# Reading an antibody interface on a leucine-rich repeat protein

An arginine, sitting among glutamates and tyrosines in the surface loops, marked the site in this study. The target was a leucine-rich repeat domain-containing protein from Clostridium beijerinckii, possibly a single domain of it, and the binder was an antibody Fv. All structures and binding outcomes here were computed, and none came from an experiment.

Target sequence: MECIKAGEFDILKSTSGIVKFNRKVPWGPGITGIPLVIPGKIGDIEIKSIGNSGFYECEYLTDVTIPDSVTSIGNNAFGRCVSLKSIIIPDSVKSIGHDAFYACDHAVFYVKSEKTKQYLITYGISPSRIILNTK

Starting design: VH: QVQLQQSGAELVRPGTSVKMSCKAAGYDSIKKFMGWIKQRPGHGLEWIGDIFPGTGYKNYNEKFKVKATLTADTSSVTAYMQLSSLTSEDSAIYYCTRTLNYTPAYWGQGTLVTVSA VL: DIVMTQSPSSLAMSVGQKVTLSCKSSQSLSWDDDDPSMLAWYQQKPGQSPKMLVYFASDRASGVPDRFIGSGSGTDFTLTISSVQAEDLADYFCQQSFNHTRTFGAGTKLELK

In silico complex, binder last:
């Protein structure tokens, strides 16, 4: 899945490898059900982290893929992403901030290793919402 | 561009309940949070809570957790608030809002509730 | 929880004068230095619903005149009206959206002198 552009507007922005939703994008009402693949880099800058509140209340996101370059997910990063159905967490993620998935009650977390699964359980994600992808 | 049409004024007795509605008109989507705010003279603006109609997710101000019940009907794009066990302290104008950029950006015209013996 | 304190409670001004309204929060309204402050300003004219003027402390809402200038960060915020017009006579509220709750200041009433 690819990043969504609204015409000529970049929907994502990065500062020093910290990616966030671009809050200045003139989104109108009626954007629904957007899958998002966060790129490994924007321009020449590698994406290292998801910013604090970076996607907070992006209520239209349904699916998120976090790239292998990301090592940290910020506080409230996906807070109140109430439509989120799936998120792919790479093994590179070493830290997840406070309330990063607050109100993501329907989200299923896809992981590639048992170590990452156990980390998410320790973080507080119900085991029933974590799927180890062995494919 | 976004219009929120609220139900009409209510004159009700203490101890009863009232249910008011807020319908999105024009270009709108059930994929937005809709909030409720109380305004009473001398008490300013108080946020009651919000609801995401698409999933039914609700968040309440703890002060209103027992007083208010938020629901929504996705087919008609309508949010509802029920106030229970009414007292004179519940006499107020109640606004519905739609959130944009984390903020109650669009406001309905308000529903006046008067609780009188 | 997060307390929003506005000053002054009322202010009388002549058309053309500069007005500065204060709003202070009991805690910071941003997660870190490069995050926006989750602070909005509203105008409410008699008999009308509140209208958003500013969000993210300093971003003017669509259609709002340039004379309305939001500023501040951390816990201290201001709304400046660079040259007051007759139609600006209203109540002004600040509001925080930092965490999962929303709180309003008590408001400032702007009156014609």

HC and LC mark the binder's heavy and light chains, numbered sequentially rather than by an antibody scheme. Each step was compared with the parent sequence, the best design up to that point.

## Step 1: HC 59 and LC 100

Replacing N with E at HC position 59 and H with A at LC position 100 left predicted binding essentially unchanged. HC E59, in CDR-H2, turned a glancing contact into a salt bridge with target R80 and a hydrogen bond to target Y102. In CDR-L3, alanine gave up the histidine's hydrogen bond to target Y56 and its packing against target Y102. Gain and loss may have cancelled, and the parent sequence stayed.

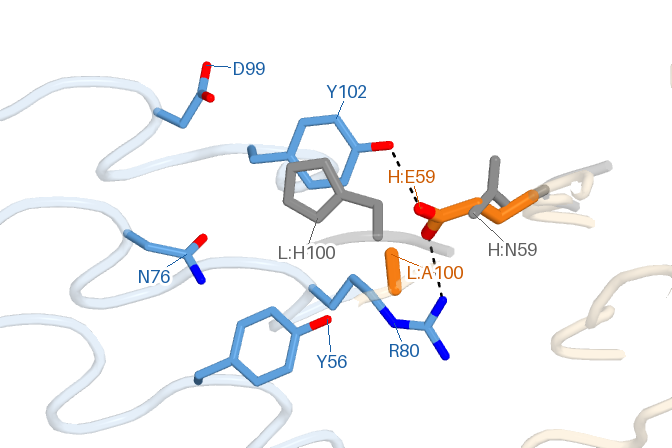
LC H to A at position 100 and HC N to E at position 59 near target Y56, R80 and Y102, with old side chains gray, new ones orange and target residues blue. Each close-up shows one of several predicted models, with close polar atoms joined by dashes; only those that persist from model to model count as bonds in the text.

## Step 2: HC 57, LC 59 and LC 102

The replacements were Y to D at HC position 57, D to R at LC position 59 and R to S at LC position 102. Predicted affinity decreased sharply, and they were discarded. The variant could not be placed reliably on the target. In the parent sequence, HC Y57 had covered target V82 and A103, while LC D59 and LC R102 had formed salt bridges with target K24 and E57, respectively. Losing a ring and complementary charges together plausibly cost too much.

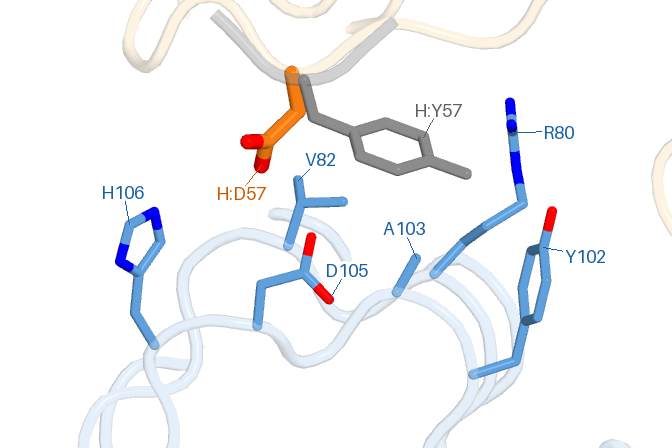
HC Y to D at position 57 near target V82, Y102 and A103, with the variant laid onto the earlier design's pose.

## Step 3: HC 101 and LC 99

With N to Q at HC position 101 and N to A at LC position 99, predicted binding was about the same. The longer glutamine in CDR-H3 reached target W27. LC 99 lost a backbone hydrogen bond to target Y56, but LC R102 formed a hydrogen bond to that tyrosine, perhaps compensating. Neither replacement was kept.

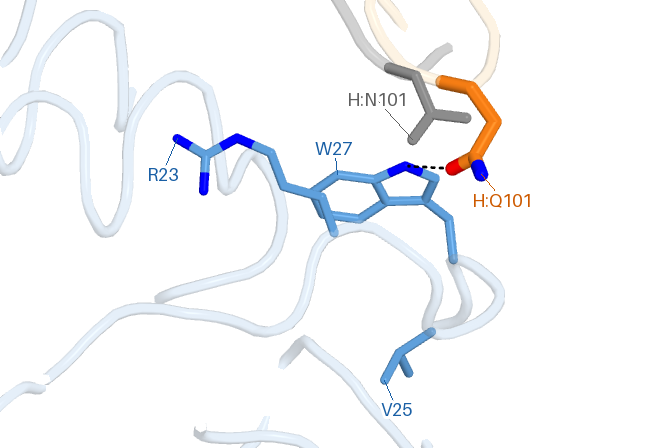
HC N to Q at position 101 beside target R23, V25 and W27.

## Step 4: HC 31 and LC 36

The variant with K to H at HC position 31 and P to E at LC position 36 was predicted to bind more tightly. In CDR-H1, the lysine had rested against target T32, whereas histidine met the ring of target Y60. In CDR-L1, glutamate reached target K24, which proline had not. An aromatic pairing and an acid near a lysine could each have helped, and both entered the parent sequence.

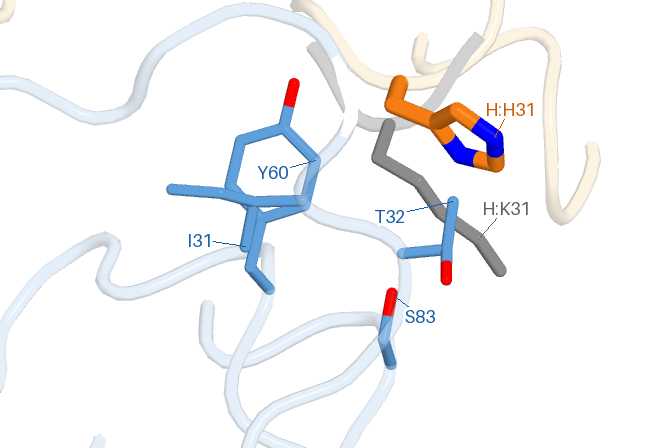
HC K to H at position 31 near target T32 and Y60.

## Step 5: HC 55 and LC 100

Changing T to P at HC position 55 and H to L at LC position 100 was predicted to impair binding severely. No dependable pose emerged. HC T55 had only grazed the target, while LC H100 had lain against target R80 and Y102. Proline might have distorted CDR-H2, or leucine might have suited those polar neighbours poorly. Both were dropped.

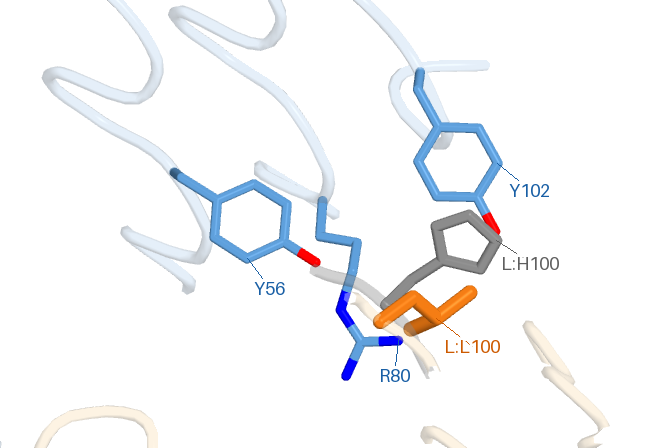
LC H to L at position 100 near target Y56, R80 and Y102.

## Step 6: HC 33 and LC 59

After F to M at HC position 33 and D to N at LC position 59, the design came out far behind in the prediction. HC F33 had spanned target E57, R80 and V82, but methionine met only target E59. Neutral asparagine in CDR-L2 lost the salt bridge to target K24. Either the flat ring or the charge could have mattered, and the parent sequence retained both.

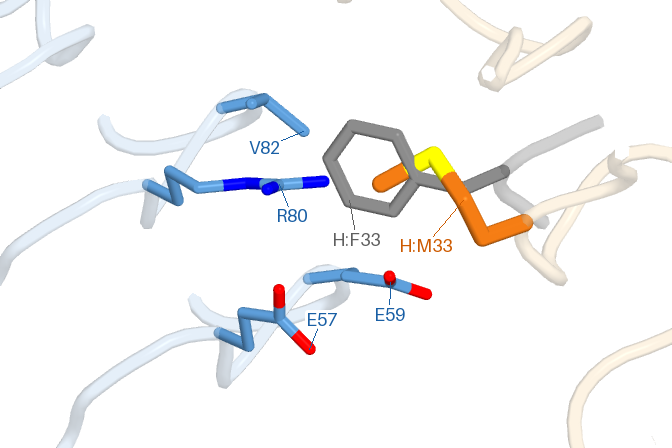
HC F to M at position 33 among target E57, E59, R80 and V82.

## Step 7: HC 30, 102 and 105

This step changed the HC from I to A at position 30, Y to L at position 102 and A to G at position 105. Predicted affinity increased, and all were carried forward. HC L102 kept the tyrosine's contacts with target R23 and E57 but not Y56, and the other positions stayed clear of the target. Elsewhere, LC E36 gained a salt bridge with target K13 as LC D35 lost one with target R23. These contacts offered no clear explanation.

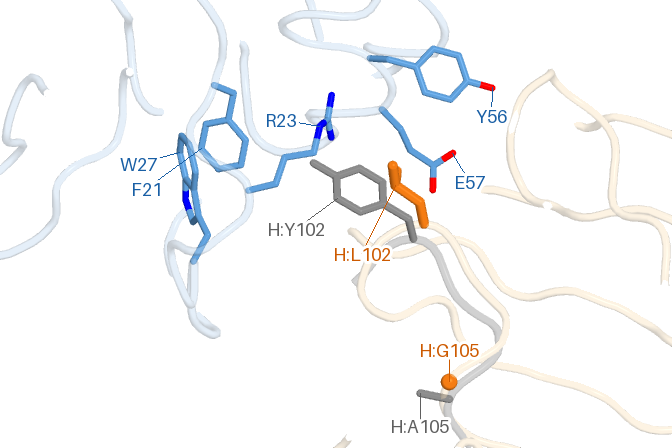
HC Y to L at position 102 and A to G at position 105, with target R23, Y56 and E57.

## Step 8: HC 55 and LC 36

Together, T to I at HC position 55 and E to P at LC position 36 reduced predicted binding. Isoleucine, like threonine, merely skimmed the patch around target V82. Restoring proline removed the salt bridge to target K13, which seemed the likelier cost. The parent sequence stood.

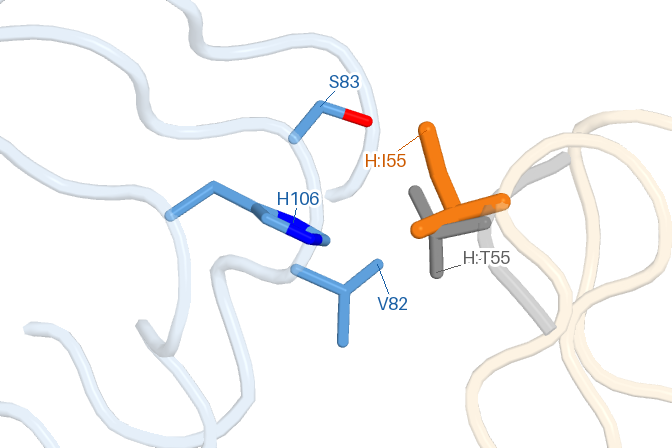
HC T to I at position 55 near target V82, S83 and H106.

## Step 9: LC 36 and 99

An LC carrying E to P at position 36 and N to S at position 99 was predicted to bind more weakly and was set aside. The bridge to target K13 vanished again, as did the backbone hydrogen bond to target Y56. LC D34 and D35 also let go of target K20. The recurring setback with proline suggested that glutamate helped hold CDR-L1 near the target's lysines, although it was never tested alone.

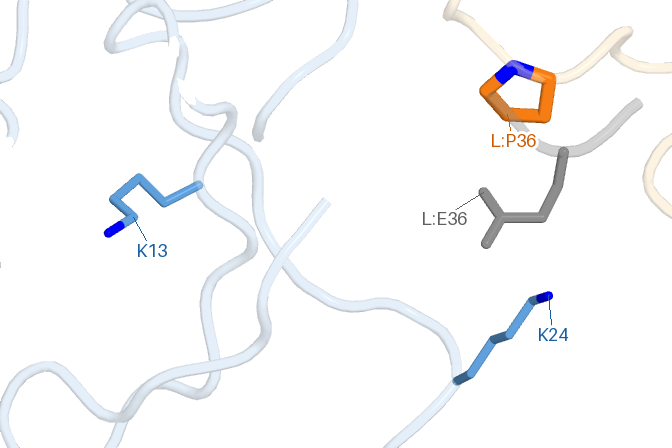
LC E to P at position 36 with target K13 and K24.

## Step 10: HC 27 and 33

The HC replacements Y to I at position 27 and F to Y at position 33 came out behind in the prediction. HC I27 lost the tyrosine's contact with target P29. HC Y33 preserved the ring's packing and added a hydrogen bond to the backbone of target R80. Losing a favourable ring–proline contact, or burying a hydroxyl, may have outweighed that bond. Neither was retained.

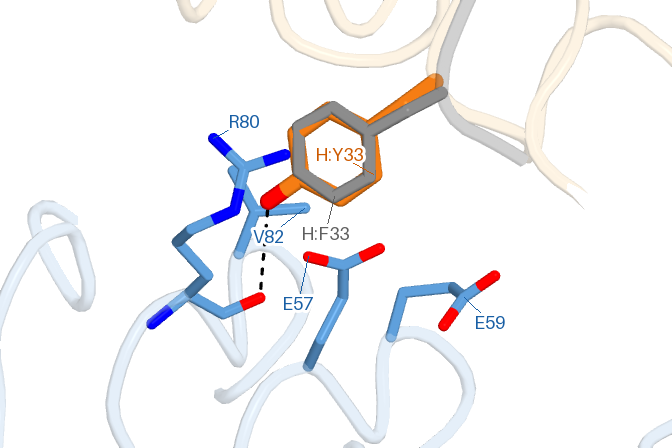
HC F to Y at position 33 among target E57, E59, R80 and V82.

## Step 11: HC 99 and LC 38

With T to S at HC position 99 and M to K at LC position 38, predicted binding was improved. Serine in CDR-H3 hydrogen-bonded to target E57, which threonine had only brushed, and the lysine came lightly against target S53. HC F33 gained a backbone hydrogen bond to target E59, though LC D32 lost a salt bridge with target K20. The smaller serine may have let the HC settle closer to the glutamates. This pair joined the parent sequence.

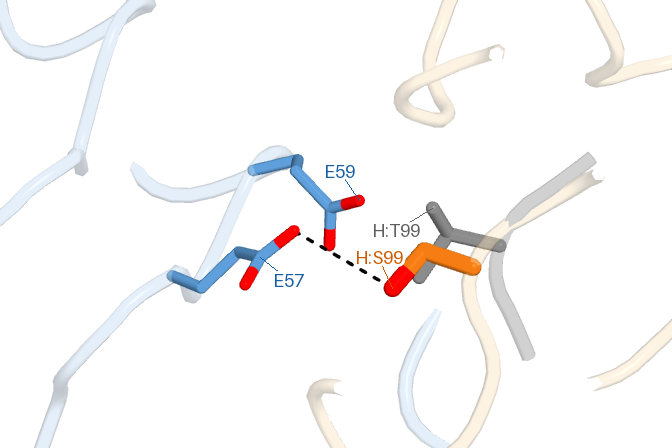
HC T to S at position 99 beside target E57 and E59.

## Step 12: HC 55 and 100

Next came T to V at HC position 55 and L to K at HC position 100, which made little difference to predicted affinity. Valine remained at the fringe near target V82, and neither leucine nor lysine engaged the target. Both positions appeared peripheral, and the parent sequence was left alone.

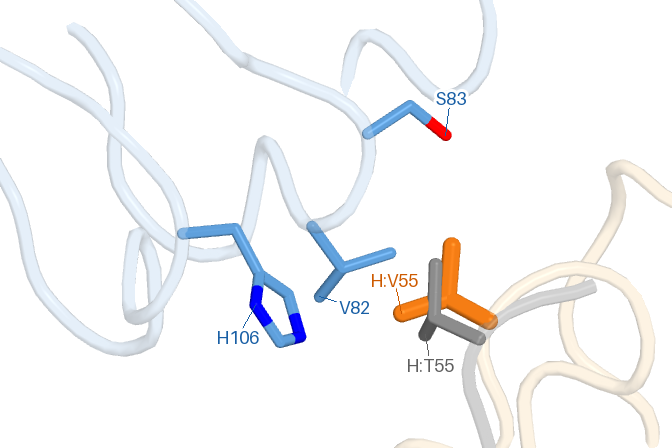
HC T to V at position 55 near target V82, S83 and H106.

## Step 13: LC 100 and 102

Changing the LC from H to L at position 100 and R to W at position 102 was predicted to impair binding. Leucine still touched target Y102 but could not reproduce the histidine's hydrogen bonds to target Y56 and D99. Tryptophan lost the salt bridge to target E57, even though it also removed a positive charge near target R80. This patch seemed to prefer polar partners, and the variant was dropped.

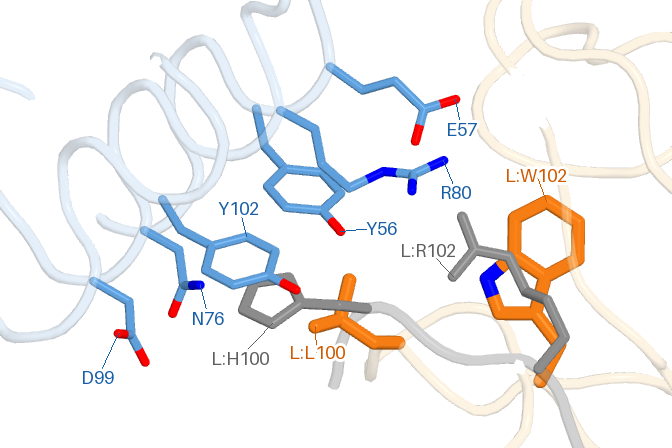
LC H to L at position 100 and R to W at position 102 near target Y56, E57, R80 and D99.

## Step 14: HC 57 and LC 55

Predicted binding held steady with Y to F at HC position 57 and Y to I at LC position 55. Phenylalanine covered target V82 and A103 just as tyrosine had, suggesting that the hydroxyl was dispensable. The LC framework position lost only a faint contact with target K24. Neither replacement was adopted.

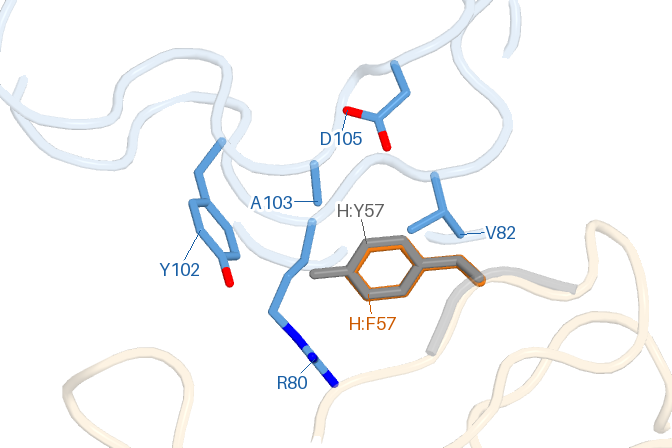
HC Y to F at position 57 near target V82 and A103.

## Step 15: HC 28, HC 31 and LC 100

The variant with D to F at HC position 28, H to R at HC position 31 and H to I at LC position 100 was predicted to bind much more weakly. HC F28 reached target I31 and Y60, and HC R31 maintained contact with target Y60. LC I100 lay against target R80 and Y102, without the hydrogen bonds to target Y56 and D99. A hydrophobic branch may again have fitted poorly there, though the HC replacements could have contributed. None was kept.

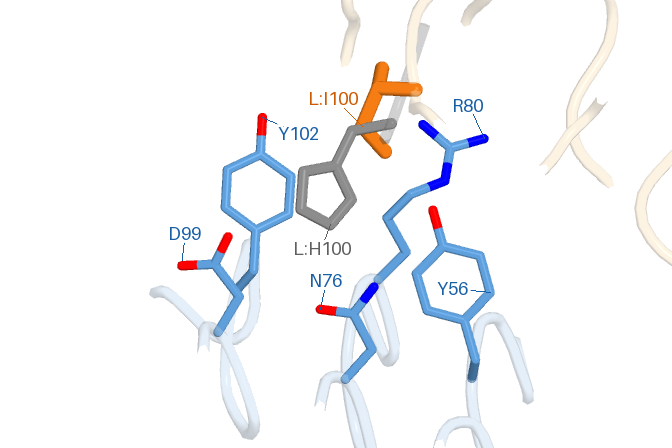
LC H to I at position 100 among target Y56, R80, D99 and Y102.

## What the predictions favored

The best design came from step 11 and also carried the replacements from steps 4 and 7. It was predicted to bind much more tightly than the start, with a confidently modelled interface.

Final design: VH: QVQLQQSGAELVRPGTSVKMSCKAAGYDSAHKFMGWIKQRPGHGLEWIGDIFPGTGYKNYNEKFKVKATLTADTSSVTAYMQLSSLTSEDSAIYYCTRSLNLTPGYWGQGTLVTVSA VL: DIVMTQSPSSLAMSVGQKVTLSCKSSQSLSWDDDDESKLAWYQQKPGQSPKMLVYFASDRASGVPDRFIGSGSGTDFTLTISSVQAEDLADYFCQQSFNHTRTFGAGTKLELK

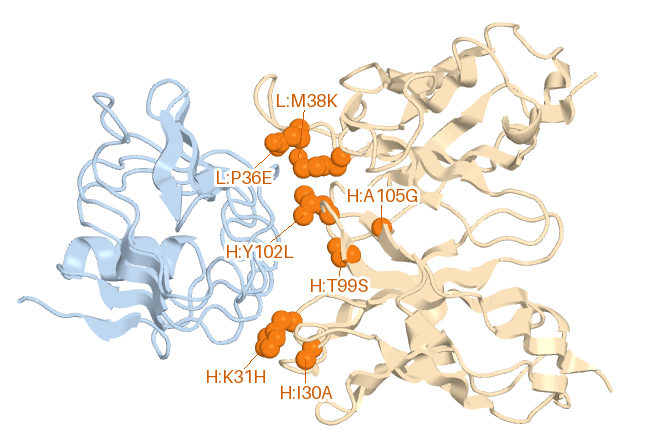
The whole final complex, with the target pale blue, the binder pale orange and side chains that differ from the start as orange spheres.

Because replacements came in groups, individual preferences remained inferences. The predictions favored rings at HC 33 against target E57, R80 and V82, at HC 57 over target V82 and A103, and at HC 27 and 31 beside target P29 and Y60, respectively. They also favored complementary charges: HC D50 for target R80, LC D59 for target K24 and LC R102 for target E57. Glutamate at LC 36, near the target's lysines, belonged with these, although it made no stable contact in the final model.

A small hydrogen-bonding side chain suited HC 99, and leucine sufficed at HC 102. Histidine suited LC 100 beside target Y56 and D99, though alanine was tolerated alongside HC E59. The predictions argued against leucine or isoleucine at LC 100, proline at LC 36 or HC 55, and stripping away the interface's salt bridges or the rings at HC 27, 33 and 57.